# Substitutions in an antibody Fv against a helix-turn-helix domain protein

The target is a helix-turn-helix domain protein from Rhodobacterales: MGHQTQPIAVRDTTAAKMLDLPATEFHKLVNAGALPKPCNLGHHVRWRVSDIQAILDGHAARPSEDFEL

The starting Fv, with heavy (HC) and light (LC) chains each numbered sequentially: VH: QVQLVESGGGVVRPGRSLRLSCAASGFTLSDYAMNWVRQAPGKGLEWVAYITYYGNSKYYRDSVKGRFTISRDDSKNTLYLQMNSLRTEDTAVYYCAREPSRISDDDRDLFYLEVWGLGTTVTVSS VL: DIVMTQSPLSLSVTPGEPASISCRSSQSLLDSDGDNYLDWYLQKPGHSPQLLIYLASNRFSGVPDRFSGSGSGTEYTLKISRVEAEDVGVYYCMQSTAFPDTFGQGTKLEIK

Folding the sequences together gives this model.
Amino acid sequence: MGHQTQPIAVRDTTAAKMLDLPATEFHKLVNAGALPKPCNLGHHVRWRVSDIQAILDGHAARPSEDFEL
Amino acid sequence: QVQLVESGGGVVRPGRSLRLSCAASGFTLSDYAMNWVRQAPGKGLEWVAYITYYGNSKYYRDSVKGRFTISRDDSKNTLYLQMNSLRTEDTAVYYCAREPSRISDDDRDLFYLEVWGLGTTVTVSS
Amino acid sequence: DIVMTQSPLSLSVTPGEPASISCRSSQSLLDSDGDNYLDWYLQKPGHSPQLLIYLASNRFSGVPDRFSGSGSGTEYTLKISRVEAEDVGVYYCMQSTAFPDTFGQGTKLEIK
């Protein structure tokens, strides 16, 4: 294995870990609007890494949207 | 005890509306994606609608799209199905059903329907 | 839509004997994550459906070990090693690989 490809969309546990938060606190912040809501890739629920980064950079997260797979 | 109890069914004429409720007890609804599944008299199961645990993604079977709206009110621990422009083909027992919790250490995504409600009967007839 | 086809549609089984139900899908249910999104449900007479097997082969909590699931891709099997009276009802396979989720037609199991 020469290298890893970094994901651009992650599940809740990975998103929480990237922010150094417990998953329960991550979800509280999403409910409160402090973190972006996820999108669906088919049945899979994922957070865009760019949306999380935009919040940390002081930008508004893009509106959530669904993708049909 | 974990339980789902549907209500709001009844007998209505075609073109009318009904709102189904699914009251959750023994667990916090906001941790779960929810589904509606129906069963016409003497027939098999038919998936109707899905809503994510945040309420921001909704999916419908084609035959109800534009007529039915799934929604949730997590402060009331209740799931809803607003059924407009009802047709005789919508006659069925309607079940709400719960997917596994979003709060999990499991790396796998799971979509099975682990808890089912008791069902509420909708009859659409002339 | 993914069409799910069950066979047989009806079974009569002597108590203690095995039963086997198959489910075929019109498309592969194998997801990119390596899992087959095929579940089995039982609806006993007068009751709501209950989950038996998830991801093709995993028994749900509380399901007796006489129930087993197998298969991959487009063909799946539910087996009951020794049928008991409480196993009477209608068995459904369901796919959740793609919306809309779809069920098979159901297989009615009766005791001879």

All structures and binding outcomes here are computed rather than measured, and they could be mistaken.

## Round 1: HC Tyr50Ser/Tyr53Asn

In the starting design, the first baseline, HC Tyr50 hydrogen-bonds to target Asn40 and HC Tyr53 rests against target Val45. Which word fits this variant's predicted binding, stronger or weaker?

Weaker, so the baseline stands. Neither smaller side chain keeps a steady contact, and HC Ser57 no longer lies against target Asn40. The replacements probably lack the reach to cover this strand.

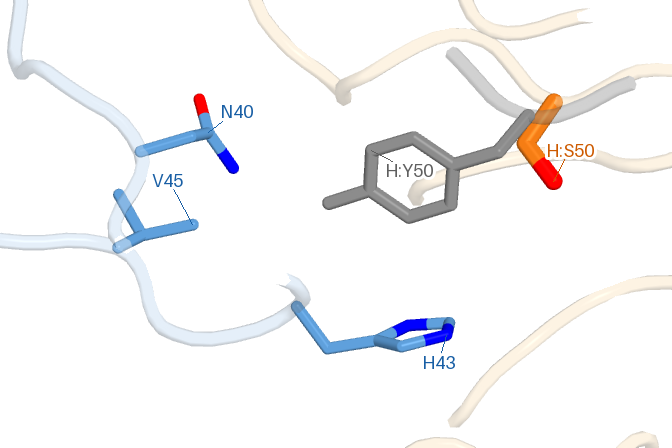
HC Tyr50Ser near target Asn40, His43 and Val45, with the old side chain gray, the new one orange and target residues blue. Dashes in these pictures mark polar contacts in a single prediction; a bond that most other predictions lack is treated as absent in the text.

## Round 2: HC Ser57Leu/Phe111Tyr

HC Ser57 hydrogen-bonds to target Asn40, while HC Phe111 lies against target His43 and His44. What binding outcome is expected from this pair?

Probably diminished binding, and the pair is dropped. The model cannot place the variant reliably, so its contacts are unknown. Leucine lacks serine's hydrogen-bonding hydroxyl, but either substitution could be responsible.

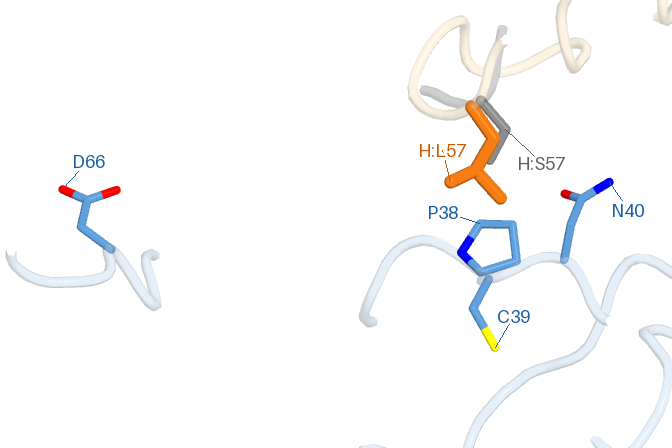
HC Ser57Leu near target Pro38, Cys39 and Asn40.

## Round 3: HC Asn56Gln/Arg108Trp

HC Asn56 touches target Lys37 and hydrogen-bonds to the Pro38 backbone; HC Arg108 only grazes target Arg11. Does predicted binding get better or worse?

Worse, most likely, so neither is kept. HC Gln56 touches target Pro38 without the hydrogen bond, HC Trp108 stays marginal, and HC Arg102 leaves target His27. Glutamine's extra carbon may move the amide out of line with the backbone.

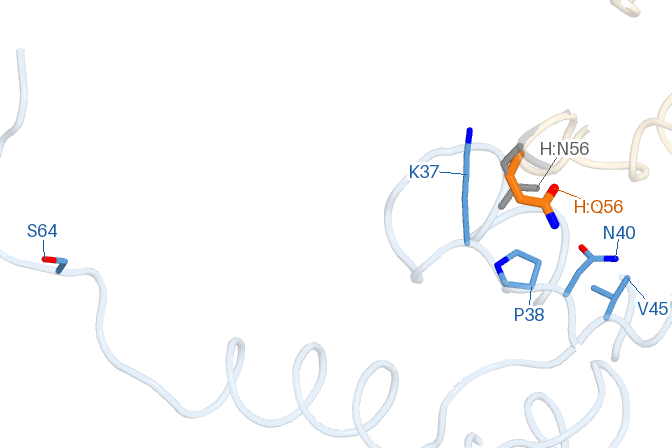
HC Asn56Gln near target Lys37, Pro38 and Asn40.

## Round 4: HC Asp31Tyr/Thr52Asn/Tyr53Gln

HC Asp31 has no steady contact, HC Thr52 brushes target Asn40 and Val45, and HC Tyr53 rests on that valine. What is the likely effect of changing all three?

A predicted gain in binding, and this becomes the baseline. HC Tyr31 lies against target His27 and HC Asn52 hydrogen-bonds to target Asn40, while HC Gln53 makes only faint contact. HC Ser30 replaces HC Arg102 in bonding to target His27. A ring against histidine and an amide paired with asparagine are both plausible benefits, though neither is isolated.

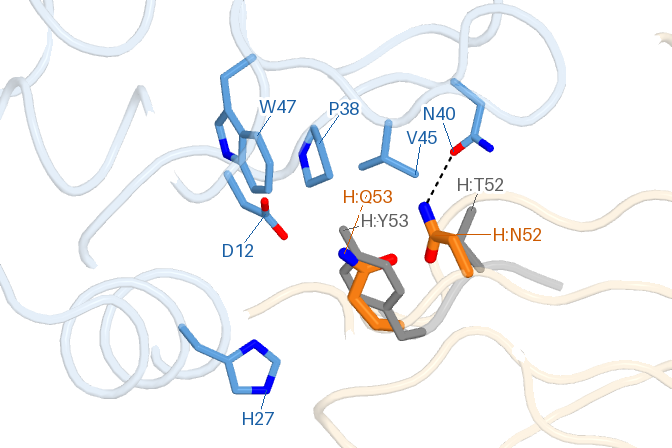
HC Thr52Asn/Tyr53Gln near target Asp12, His27, Asn40 and Val45.

## Round 5: HC Phe111Gln/LC Asp33Thr/LC Asp101Ile

HC Phe111 covers target His43 and His44, LC Asp33 skims His44, and LC Asp101 hydrogen-bonds to His43. Which way does predicted affinity move?

Sharply downward, leaving the baseline unchanged. No dependable bound structure emerges. Removing an aromatic face and a carboxylate together probably deprives the target's histidines of both packing and polar support.

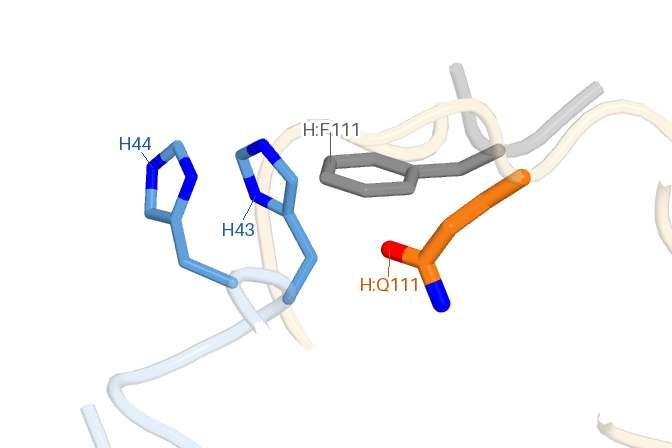
HC Phe111Gln beside target His43 and His44.

## Round 6: HC Tyr59Gln/LC Asp101His

HC Tyr59 leans on target Asn40, and LC Asp101 hydrogen-bonds to target His43. True or false: this variant is predicted to bind less well than the baseline?

True, by a wide margin, and it is discarded. Its placement is too uncertain to read contacts from. Another histidine may partner target His43 less well than aspartate does, and losing the tyrosine ring may add to the cost.

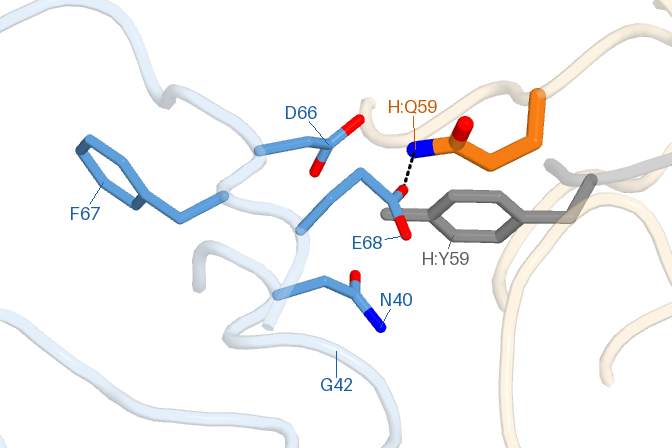
HC Tyr59Gln near target Asn40, Gly42 and Asp66.

## Round 7: HC Phe111Tyr/LC Phe99Leu

HC Phe111 contacts target His43 and His44, and LC Phe99 contacts target Gly42 and His43. Stronger or weaker: which describes the modelled binding?

Much weaker, so both phenylalanines stay. The model finds no convincing complex. Target His43 may favor flat, nonpolar rings as neighbors, and these substitutions make one more polar and remove the other.

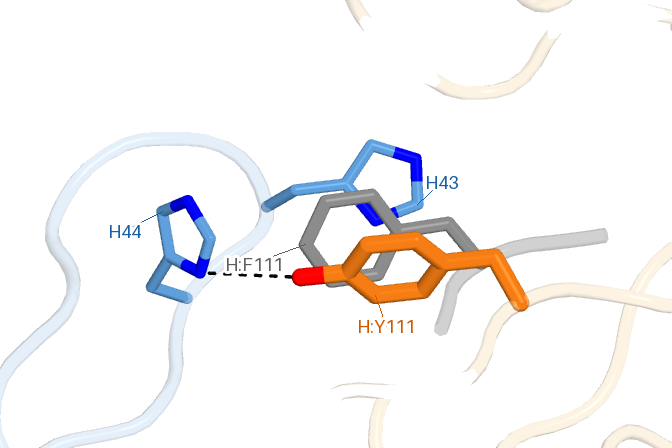
HC Phe111Tyr beside target His43 and His44.

## Round 8: HC Tyr54Leu/LC Phe99Gln

HC Tyr54 hydrogen-bonds to target His27 and nestles among Val30, Asn31, Pro38 and Trp47. LC Phe99 covers target Gly42 and His43. What is the expected outcome?

Probably much diminished binding, and the baseline holds. Without a trustworthy structure, the reason is conjecture: leucine cannot supply tyrosine's broad ring or hydroxyl, and glutamine removes an aromatic surface from target His43.

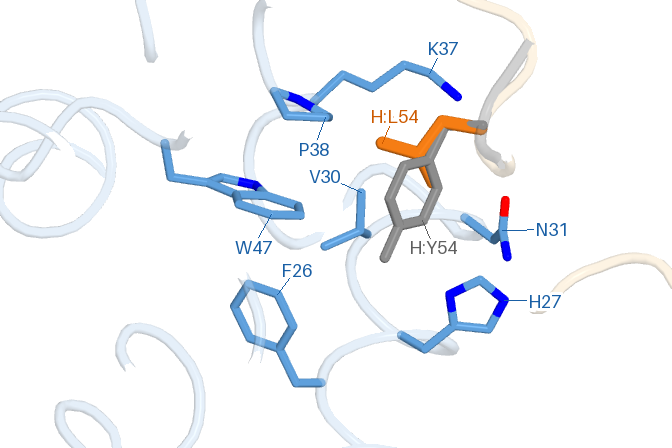
HC Tyr54Leu, with the variant laid onto the earlier design's pose, near target His27, Val30, Pro38 and Trp47.

## Round 9: HC Asn52Gln/Tyr59Pro

Both old residues meet target Asn40, HC Asn52 through a hydrogen bond and HC Tyr59 through packing. Can you tell whether predicted binding gets worse or better?

Worse, most likely, and the variant is set aside. HC Gln52 keeps the bond and reaches target Val45, but HC Pro59 loses contact, and packing around target His43 thins. Proline may be the costlier change, since it removes the aromatic ring and constrains the backbone.

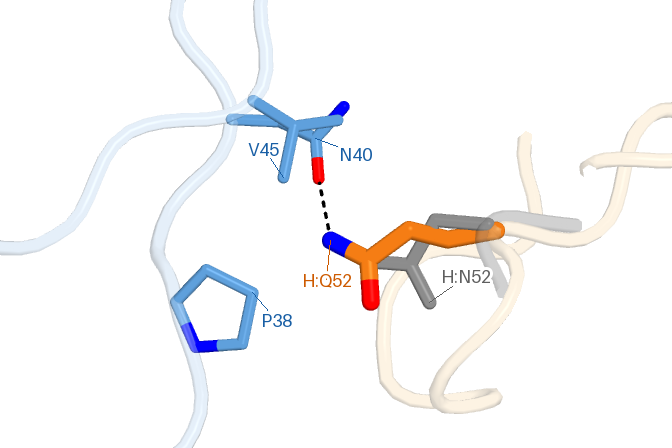
HC Asn52Gln near target Pro38, Asn40 and Val45.

## Round 10: HC Arg102His/Phe111Tyr

HC Arg102 now only skirts target Asp12, Thr13, His43 and Val45, while HC Phe111 sits against target His43 and His44. What is the likely effect?

A large predicted loss in binding, so neither carries forward. HC His102 remains peripheral. HC Tyr111 hydrogen-bonds to target His44 instead of lying against it, and HC Tyr50 and LC Asp101 lose their packing with target His43. New hydrogen bonds apparently do not make up for a looser fit here.

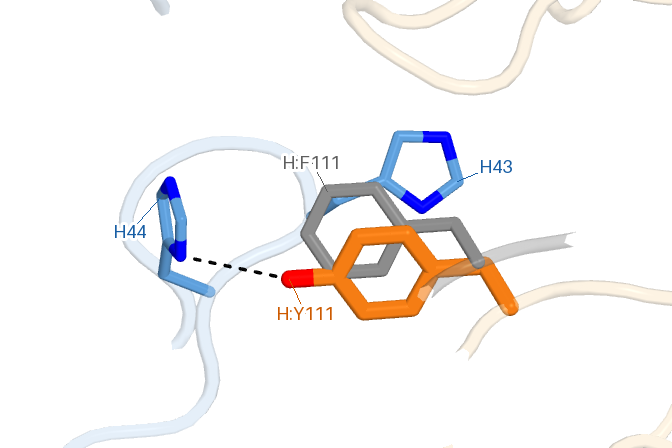
HC Phe111Tyr with target His43 and His44.

## Round 11: HC Asn52Trp/Ser104Tyr

HC Asn52 hydrogen-bonds to target Asn40, and HC Ser104 hardly reaches target Thr13. In which direction does computed affinity move?

Far downward, and the baseline stays. HC Trp52 spreads over target Pro38, Cys39, Asn40 and Val45, while HC Tyr104 adds little. Hydrogen bonds disappear from HC Tyr50 to target Asn40 and from HC Ser30 to target His27, suggesting that the bulky indole displaces its neighbors.

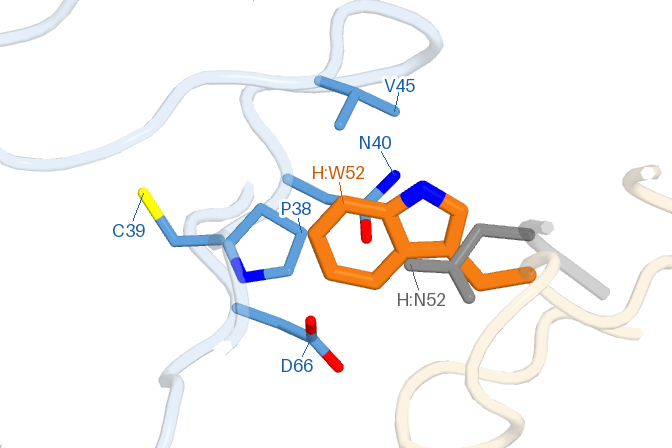
HC Asn52Trp near target Pro38, Cys39, Asn40 and Val45.

## Round 12: HC Arg102Ser/LC Ser96Thr

HC Arg102 has only glancing contacts, including target Asp12, and LC Ser96 touches target His43. True or false: predicted binding falls below the baseline's?

False; it is predicted to improve, making this the new baseline. HC Ser102 hydrogen-bonds to target Asp12, and LC Thr96 keeps the histidine contact. Further bonds join HC Gln53 to target His27 and HC Tyr54 to target Lys37. Shedding a long, poorly engaged arginine may let the loops settle, though the threonine could contribute too.

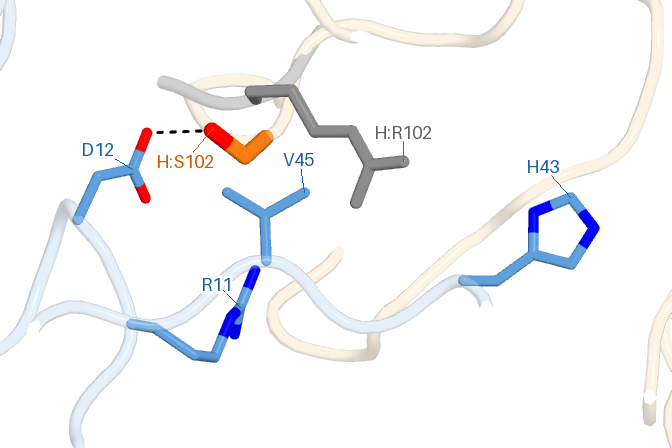
HC Arg102Ser near target Arg11, Asp12, His43 and Val45.

## Round 13: HC Tyr31Leu/Arg108Glu/Phe111Tyr

HC Tyr31 rests on target His27, HC Arg108 brushes target Arg11, and HC Phe111 covers target His43 and His44. Is the word for predicted binding stronger or weaker?

Far weaker, and all three are dropped. HC Leu31 loses contact, and HC Tyr54 no longer lies against target His27. HC Glu108 gains a backbone hydrogen bond to target Arg11, and HC Tyr111 keeps its packing while bonding to target His44. Losing aromatic cover at target His27 may outweigh these additions, and LC Asp101 again sits less snugly against target His43.

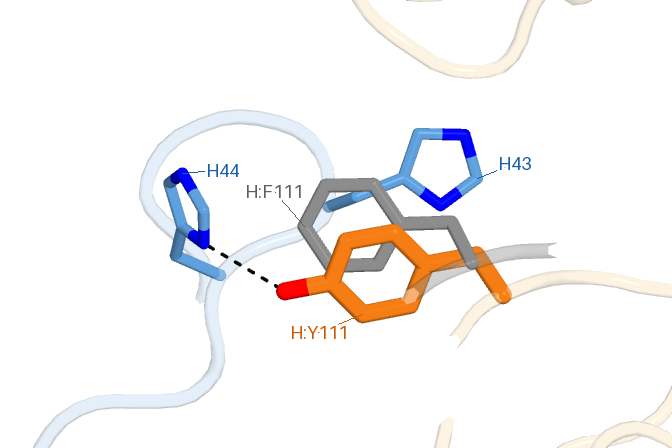
HC Phe111Tyr next to target His43 and His44.

## Round 14: HC Ser57Leu/Ser102Gly

HC Ser57 hydrogen-bonds to target Asn40 and Asp66, and HC Ser102 to target Asp12. What outcome should we expect?

Probably greatly diminished binding, so both serines remain. HC Leu57 presses against target Cys39 and Asn40 without bonding, and HC Gly102 scarcely meets target Asp12. HC Asn52 also loses its bond to target Asn40. Nonpolar contact seems a poor exchange for these small hydroxyl groups.

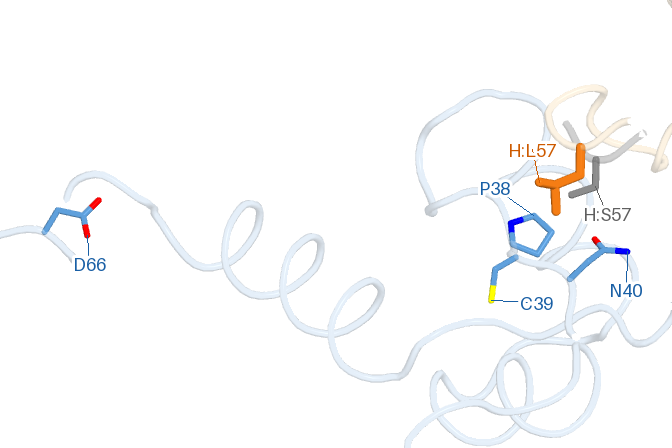
HC Ser57Leu near target Cys39, Asn40 and Asp66.

## Round 15: HC Tyr32His/Asn52Ile

HC Tyr32 has no lasting target contact, and HC Asn52 hydrogen-bonds to target Asn40. Does modelled binding get worse or better?

Better, most likely, and the pair joins the baseline. HC Ile52 gives up the bond but fits against target Pro38, Cys39, Asn40 and Val45, while HC Ser30 and Tyr31 engage target Asn31. Isoleucine covers the same patch as tryptophan, yet HC Tyr50 keeps its hydrogen bond, so moderate nonpolar bulk probably suits this spot. HC His32 makes no steady contact, though it could help indirectly.

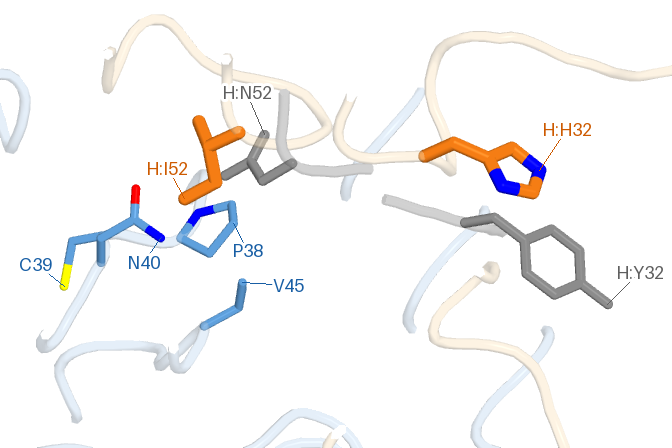
HC Tyr32His/Asn52Ile with target Pro38, Cys39, Asn40 and Val45.

## Round 16: HC Glu99Asp/LC Tyr37Val/LC Asp101Ser

HC Glu99 and LC Tyr37 lightly touch target His43 and His44, respectively, and LC Asp101 hydrogen-bonds to His43. Where does predicted affinity go?

Steeply downward, so the baseline is retained. HC Asp99 and LC Val37 make no steady contact, LC Ser101 only grazes target His43, and LC Asp31 loses its bond to target His44. The histidines' loss of carboxylate partners is a likely cause.

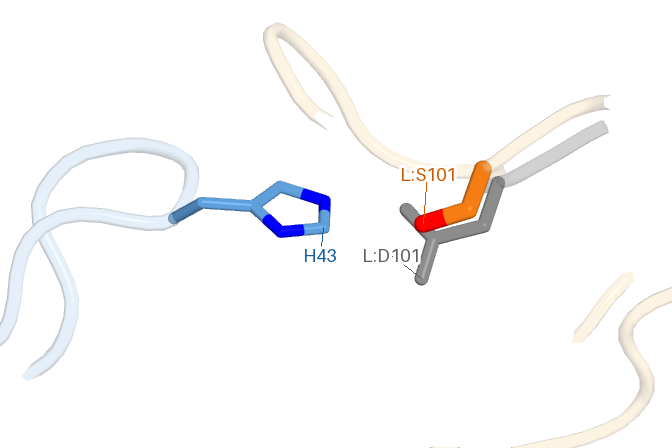
LC Asp101Ser beside target His43.

## Round 17: HC Tyr54Asp/Gly55Ser/Tyr59Val

HC Tyr54 bonds to target His27 and contacts Val30, Asn31, Pro38 and Trp47. HC Gly55 skims target Lys37, and HC Tyr59 leans on target Asn40. True or false: the variant is expected to bind less well than the baseline?

True, far less well, and it is not kept. HC Asp54 retains only the bond to target His27 and contact with Val30, while HC Ser55 and Val59 have no steady partners. The tyrosines' broad surfaces probably supply something that the hydrogen bond alone cannot.

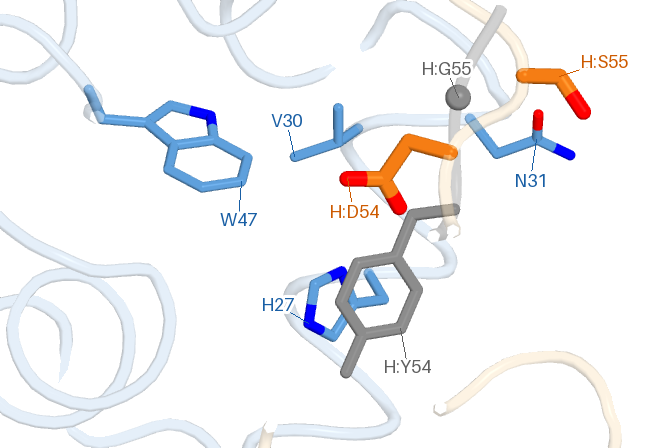
HC Tyr54Asp/Gly55Ser, with the old binder laid onto the new pose, near target His27, Val30, Asn31 and Trp47.

## Round 18: HC Asp109Leu/LC Asp33Glu

HC Asp109 forms salt bridges with target Arg11 and Arg46 and hydrogen-bonds to His44, which LC Asp33 just brushes. True or false: predicted binding drops below the baseline's?

True, and by a lot, so the baseline stands. No reliable complex is modelled. Leucine cannot balance the arginines' positive charge or bond to the histidine, which probably matters more than lengthening a peripheral aspartate.

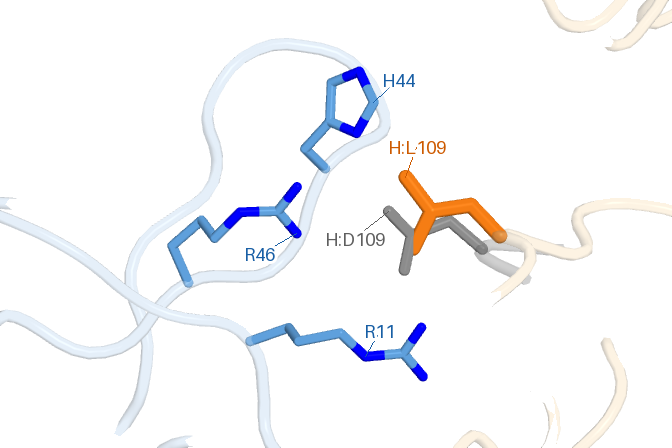
HC Asp109Leu near target Arg11, His44 and Arg46.

## Which design comes out best?

The round 15 design, carrying HC Asp31Tyr/Tyr32His/Thr52Ile/Tyr53Gln/Arg102Ser and LC Ser96Thr, is predicted to bind far better than the start, with a confidently modelled interface.

Its sequence: VH: QVQLVESGGGVVRPGRSLRLSCAASGFTLSYHAMNWVRQAPGKGLEWVAYIIQYGNSKYYRDSVKGRFTISRDDSKNTLYLQMNSLRTEDTAVYYCAREPSSISDDDRDLFYLEVWGLGTTVTVSS VL: DIVMTQSPLSLSVTPGEPASISCRSSQSLLDSDGDNYLDWYLQKPGHSPQLLIYLASNRFSGVPDRFSGSGSGTEYTLKISRVEAEDVGVYYCMQTTAFPDTFGQGTKLEIK

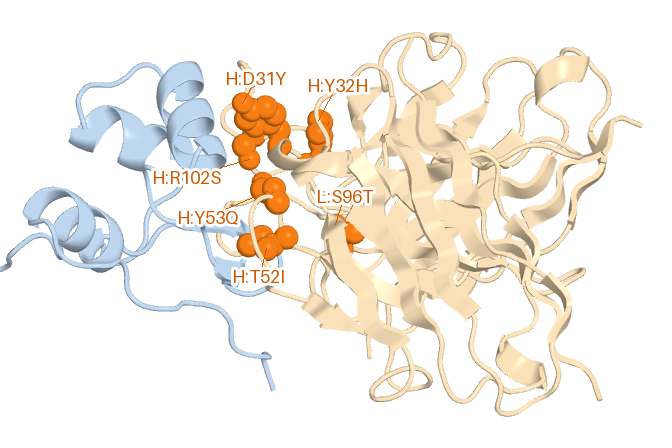
The final complex, with the target pale blue, the binder pale orange and side chains that differ from the start as orange spheres.

## What does this target want from a binder?

Every round combines substitutions, so preferences at single positions are inferences. Along the target's Pro38 to Asn40 stretch and Val45, the predictions favor a medium-sized nonpolar residue such as HC Ile52, with HC Tyr50, Ser57 and Tyr59 surrounding the asparagine. Near target His27 and Asn31, they favor aromatic rings at HC 31 and 54, the latter also reaching target Val30, Pro38 and Trp47.

Around target His43 and His44, they favor phenylalanines at HC 111 and LC 99 and aspartates at LC 31 and 101. HC Asp109 supplies the negative charge for target Arg11 and Arg46. A small polar residue suits HC 102, although its bond to target Asp12 does not persist in the final model.

The predictions argue against removing these rings or carboxylates, and against tryptophan at HC 52 or leucine at HC 57. Every variant with tyrosine at HC 111 also fares worse, even when it gains a hydrogen bond, so new contacts look most useful when they leave the surrounding fit intact.